# Design review: a minibinder for a bacterial Aha1-like domain

The target is a bacterial Activator of Hsp90 ATPase homologue 1/2-like C-terminal domain-containing protein: MADIMHDFSIKAYPNQVFQAVSTPDHLDRWWTKRSRGEPIEGAEYELWFGPEYDWRATVTRCVPGSEFELELIRAEPDWIGTRVGFRFESTSSGTQVRFYHLGWAGPTEHYRVSSYCWAMYLRILRRYIEHGETVPYENRLDV

The starting design is a 72-residue minibinder: EESEEERERLRRIFGSQLPREFFERAGRNPDAMREAMRRQWRAQREEFDTDWDVFSDEELEKMLDRMERAFQ

Modelled complex:
Amino acid sequence: MADIMHDFSIKAYPNQVFQAVSTPDHLDRWWTKRSRGEPIEGAEYELWFGPEYDWRATVTRCVPGSEFELELIRAEPDWIGTRVGFRFESTSSGTQVRFYHLGWAGPTEHYRVSSYCWAMYLRILRRYIEHGETVPYENRLDV
Amino acid sequence: EESEEERERLRRIFGSQLPREFFERAGRNPDAMREAMRRQWRAQREEFDTDWDVFSDEELEKMLDRMERAFQ
């Protein structure tokens, strides 16, 4: 088993960060092209990245302002059964974010691509929350 | 070294997480795309507390090589 973990800070309150990673309208600004779902444990999310990438996940943890976690149930084969999630801690300057993607079978090539891409998307998320910046989908590598 | 089947598998891996537009850029100007990806990775290393033991500079270059070949 291998895990992806990225720890970083965002200059915003934990509830603001929680809303940005859990609300479909926010997800569509930094991660998905389109999404649907409610941040309620047991609820299903639709995560769409284009015609060939129409994914499904279940909310496995939801503590508003503190934790949000999805388990992939329809996705690329390597992602199925893995969990993507966040934990937040308040700090004097904002929020310490612990991002994780758990349950990879091993440190495969897809695992490494995913680790790189997650860090890229998390940098976009931080810009979105801190500055209201929306990075066009075609420019996301350039941040 | 890689068969066409292996290249198609790699295209699926990269395409599931990077927009199609990135690969069109890579096809038109591979050197510029590789340098953009290196800049992004260096920023990640400076900004995130991550276990970089599993993703070295050498692994990055391997990933860039394979991406370039998969999308030529």

The site centers on the target helix spanning E109 to R126, flanked by target strand residues M5 to F8, a patch around target E52, Y53 and E76, and the tail from Y137 to V143. Residues numbered above 72 always belong to the target; lower numbers are the binder's unless labeled otherwise. All structures and effects here are computed, not measured, and real binding may differ. Each mutant is built on and compared with the incumbent, the best design so far.

1. F48Y/V54Y/F55E is predicted to destabilize the complex. Loop residue F48 lies against target H6, F8, A119, L122 and R123; tyrosine adds backbone hydrogen bonds but leaves target H6 and L122. Nearby, Y54 loses the backbone hydrogen bond to R112, and E55 trades packing on Y116 for a hydrogen bond to S115. The new polar contacts may not repay the lost packing.

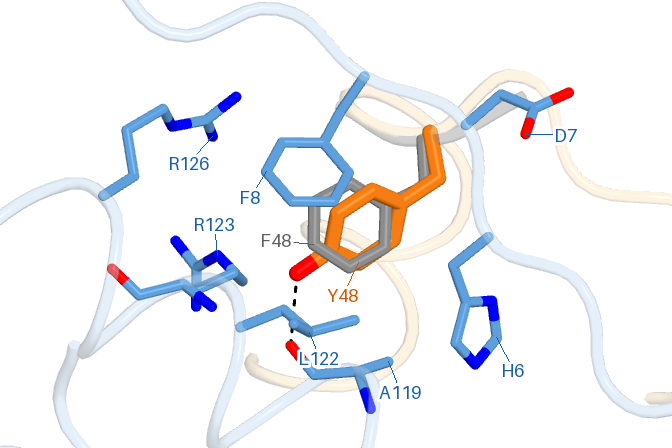
F48Y near target H6, F8, A119, L122 and R123, with the old side chain gray, the new one orange and target residues blue. In every panel, a dashed line is a polar contact in that particular model; only those that persist from model to model count as bonds in the text.

2. A36Y/Q44H is expected to reduce affinity. In helix 3, Y36 reaches the backbone of the target's tail, while H44 rests against Y116, A119 and M120 without glutamine's hydrogen bond to the Y116 backbone. F22 and M33 also lose packing, so the cost has several possible sources.

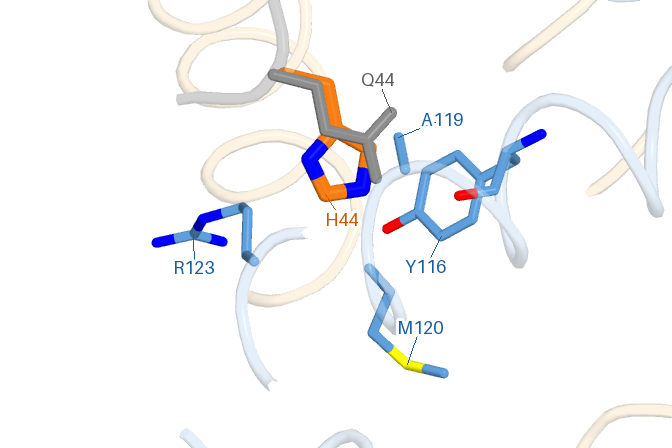
Q44H with target Y116, A119, M120 and R123.

3. E47N/M63F is strongly disfavored by the calculation. E47, in helix 3, forms salt bridges with R123 and R126, whereas neutral asparagine keeps only a hydrogen bond to R126. F63 in helix 4 touches V113 and Y116 as methionine does, making the lost charge the more visible explanation.

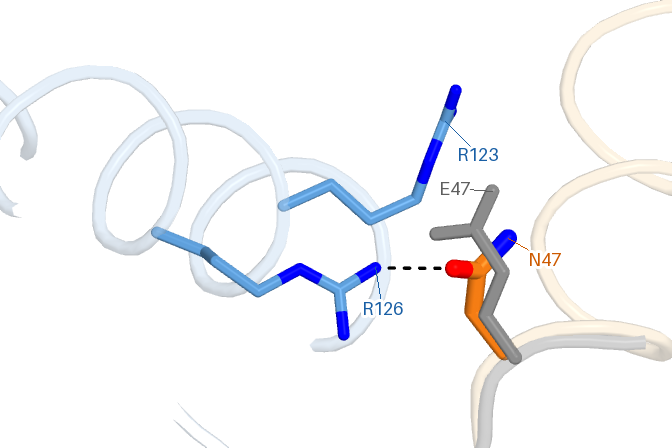
E47N with target R123 and R126.

4. With S16V/E21Y/E59I, predicted binding is weaker. V16, in helix 1, loses a backbone hydrogen bond to target Y53, and neighboring R12 loses contacts with the same patch. I59, in helix 4, still touches R112 but cannot form a salt bridge. Y21 simply takes over the contact with E138.

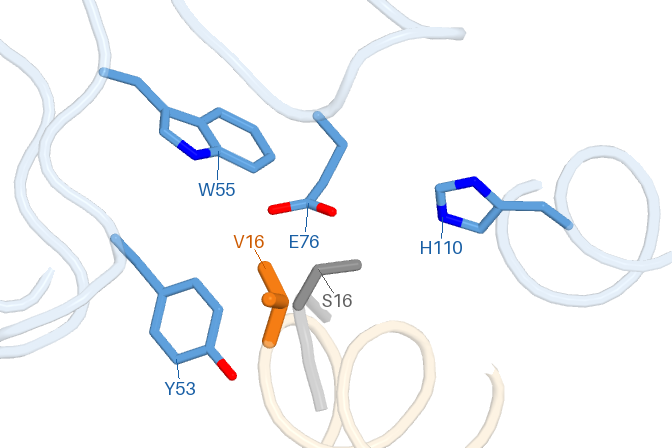
S16V with target Y53, W55, E76 and H110.

5. E21N/F22H/W41F is predicted to be tolerated, with little change, and the incumbent stays. In helix 2, N21 gains a hydrogen bond to the E138 backbone, while H22 keeps L141 but gives up M120 and other packing. F41 meets Y116 as tryptophan does. Gains and losses may cancel.

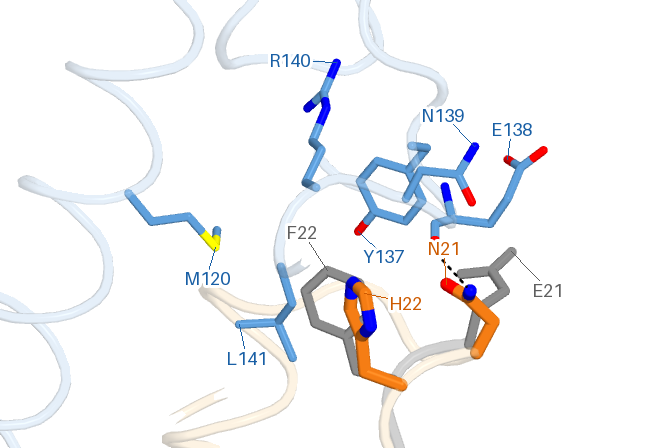
F22H and E21N with target M120 and Y137 to L141.

6. P19Y/A43Q/Q44W is predicted to be severely damaging. Loop residue P19 rests on Y137, but tyrosine finds no stable partner. W44 loses the hydrogen bond to the Y116 backbone, and position 43 stays marginal. Removing proline's rigidity or adding bulk against the target helix could be responsible.

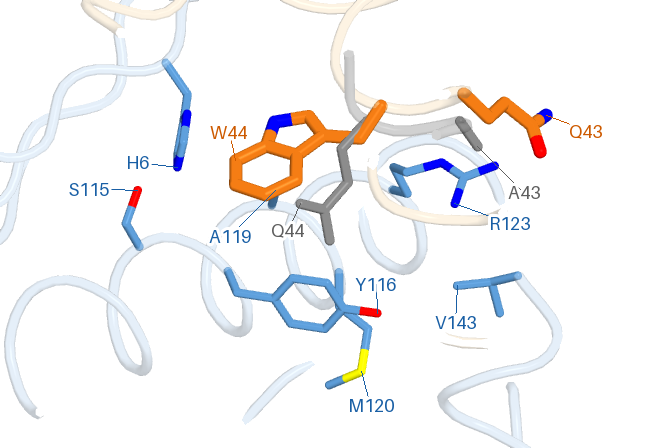
Q44W and A43Q with target Y116, A119, M120 and R123.

7. E47D/D49E leaves predicted binding about the same and is not kept. The shorter D47 still pairs with R123 and R126, and E49 retains the loop's backbone hydrogen bond to target D7. Together with mutant 3, this suggests that charge matters more than length at 47.

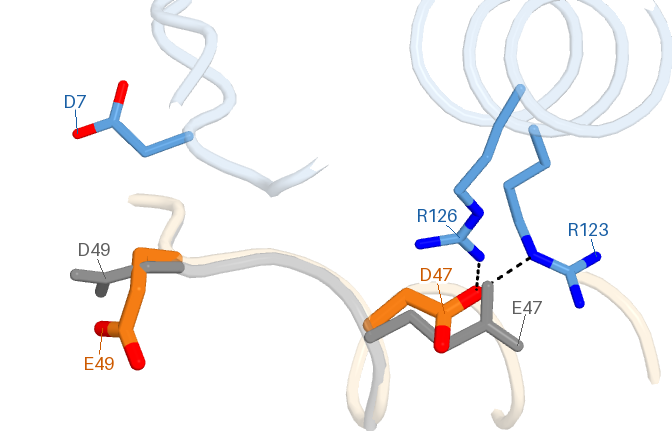
E47D and D49E with target D7, R123 and R126.

8. Q17N/A36Q/T50S is expected to enhance affinity and becomes the incumbent. At the end of helix 1, N17 trades W79 for V113 while preserving hydrogen bonds to H110, S114 and Y121. Q36 spans a gap that alanine scarcely reaches across, hydrogen bonding to D142 and the L141 backbone. S50 keeps threonine's hydrogen bond to target H6. Better-placed polar groups may explain the gain, though no substitution is tested alone.

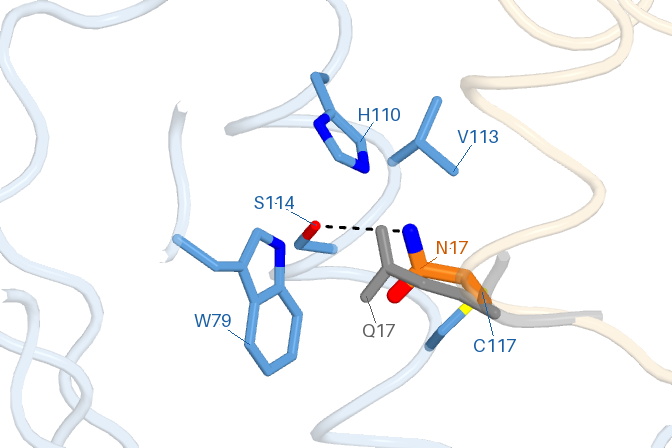
Q17N with target W79, H110, V113, S114 and C117.

9. L18M/W41Y is predicted to stabilize the complex, and both substitutions are carried forward. Loop residue M18 keeps C117 and L141 but leaves M120, and Y41 only grazes Y116. These reduced contacts do not explain the gain. It may be indirect, since P19 now reaches L141 and Q40 hydrogen bonds to Y116 and the L141 backbone.

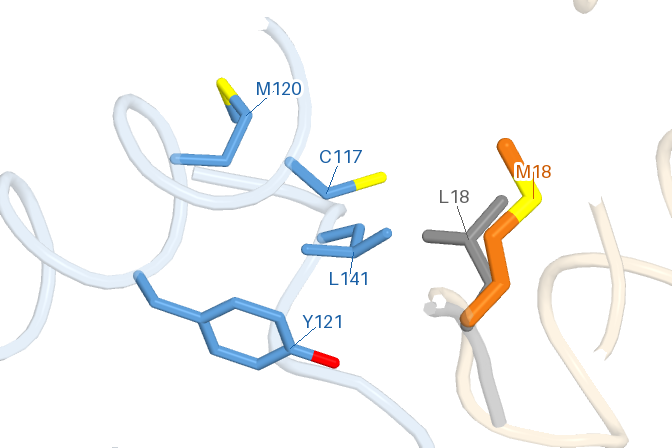
L18M with target C117, M120, Y121 and L141.

10. G15E/Q44M/F55L makes little difference to predicted affinity, so the incumbent stands. E15 hydrogen bonds to target Y53 but brings its charge near target E52. L55 keeps Y116 and loses R112. M44 preserves glutamine's packing without its hydrogen bond, suggesting that this bond is dispensable.

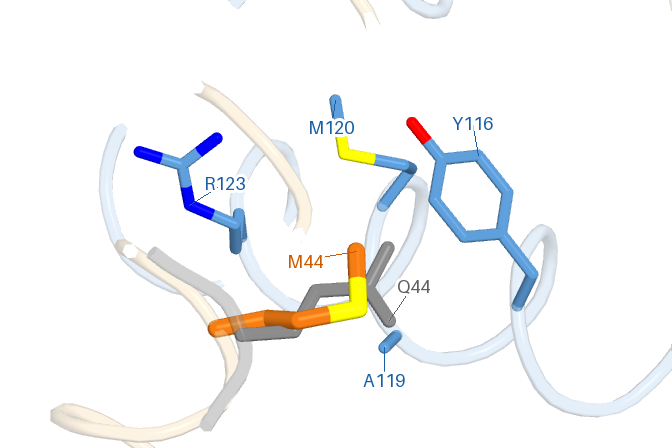
Q44M with target Y116, A119, M120 and R123.

11. Q40D/Q44E/E59R is expected to reduce affinity sharply. The model cannot place this mutant reliably, so only the old contacts offer clues. Q40 and Q44 lie against M120 and donate hydrogen bonds to target backbone, which carboxylates cannot do. R59 would replace the salt bridge to R112 with like charges.

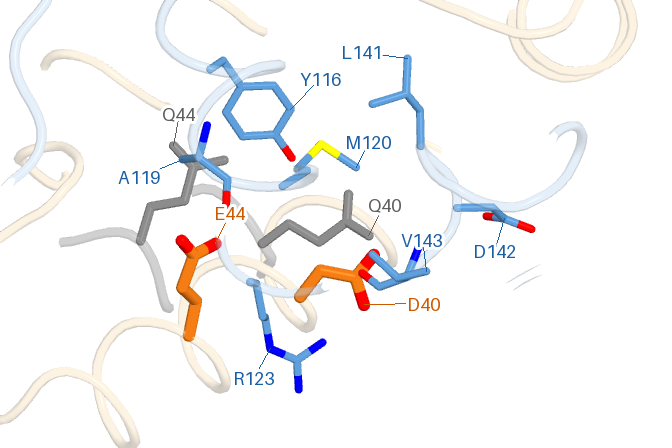
Q40D and Q44E with target Y116, A119, M120, R123 and L141 to V143.

12. For R9M/F48Y/D49Y, predicted binding is much weaker. The binding mode is again uncertain. Methionine cannot maintain helix 1's salt bridge from R9 to E109, and the tyrosines alter both the hydrophobic contact at 48 and the adjacent residue that pairs with target D7.

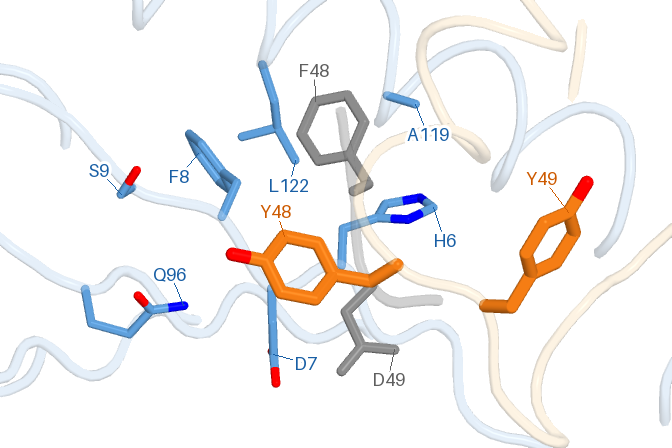
F48Y and D49Y, laid onto the incumbent's pose, with target H6, D7, F8, A119 and L122.

13. N17Q/F48L/D49G is disfavored by the calculation. Restoring glutamine regains W79 but loses V113 and the hydrogen bond to H110. The smaller L48 no longer reaches L122 or R123. G49 keeps the backbone bond to target D7, so the other substitutions are likelier causes.

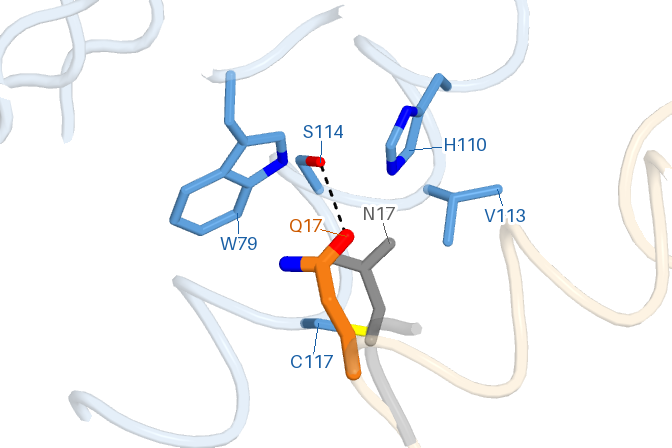
N17Q with target W79, H110, V113, S114 and C117.

14. L10V/F48I is predicted to destabilize the complex. Position 10 in helix 1 hardly meets E109 with either side chain, while I48 loses target F8, L122 and R123. This is the clearest hint that the site suits a broad phenyl ring, although V10 could affect the binder's own packing.

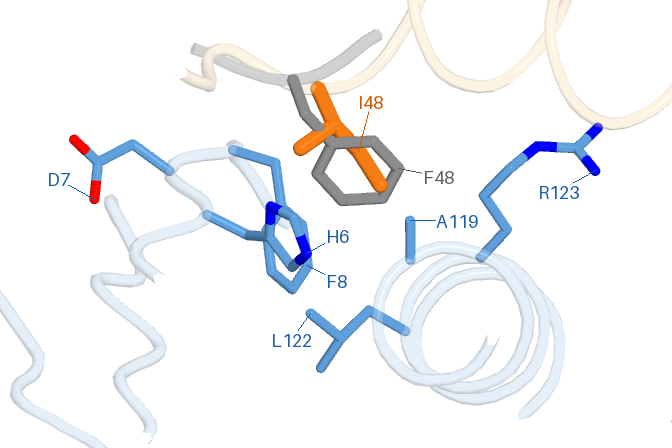
F48I with target H6, F8, A119, L122 and R123.

15. L10I/F48L/R66Q is predicted to be highly damaging. No dependable placement emerges. Besides shrinking residue 48 and changing the peripheral position 10, it removes the positive charge with which R66 in helix 4 pairs with E109. These losses may compound.

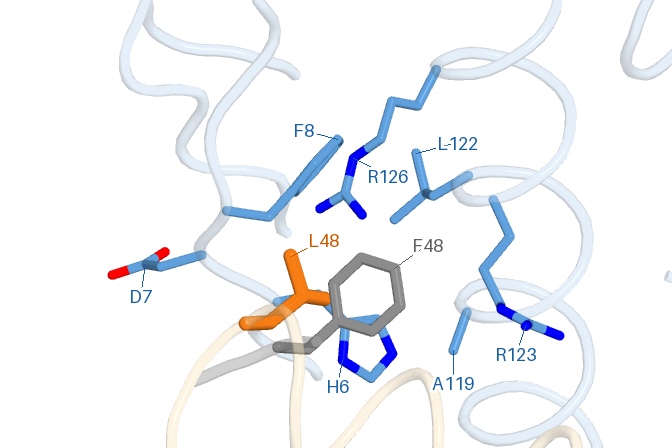
F48L, laid onto the incumbent's pose, with target H6, F8, A119, L122 and R123.

16. I13K/F48L/E59I is strongly disfavored by the calculation. K13 gains a salt bridge to E109, but R9 loses its own, and isoleucine's packing against H110 and V113 disappears. L48 again falls short of L122 and R123, and I59 gives up the charge pairing with R112.

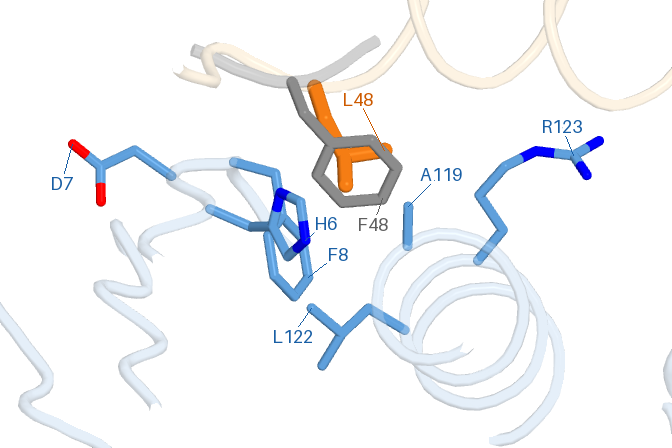
F48L with target H6, F8, A119, L122 and R123.

The best design is mutant 9, which carries Q17N/L18M/A36Q/W41Y/T50S and has a confidently modeled interface and stronger predicted binding than the start: EESEEERERLRRIFGSNMPREFFERAGRNPDAMREQMRRQYRAQREEFDSDWDVFSDEELEKMLDRMERAFQ

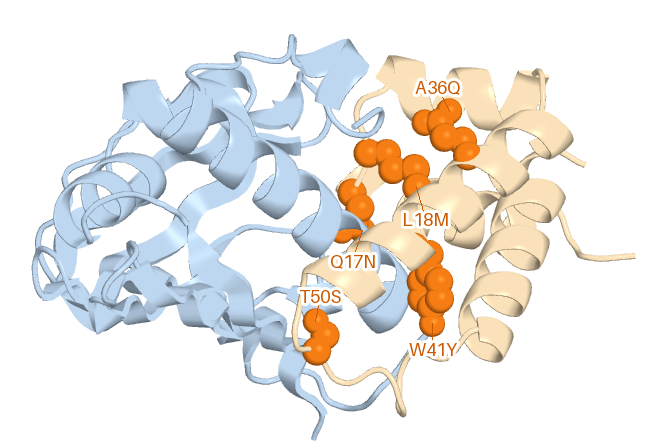
The final complex, with the target pale blue, the binder pale orange and side chains that differ from the start as orange spheres.

The predictions favor hydrophobic cover along the target helix, with I13, F14 and M63 on V113, M18 on C117, and M37 and F55 on Y116. They favor phenylalanine at 48, between that helix and the target's first strand; every mutant with tyrosine, leucine or isoleucine there fares worse, although each carries other substitutions. Around this core they favor complementary charges: an acid at 47 for R123 and R126, glutamate at 59 for R112, and arginines at 9 and 66 for E109.

Neutral amides appear to suit the polar sites, with N17 facing H110 and S114, and Q36 and Q40 facing the target's tail. Position 44 accommodates flexible glutamine or methionine. The calculations argue, always from combined substitutions, against rings at 44, acids at 40 and 44, replacing P19, and trading established packing or salt bridges for a new polar contact.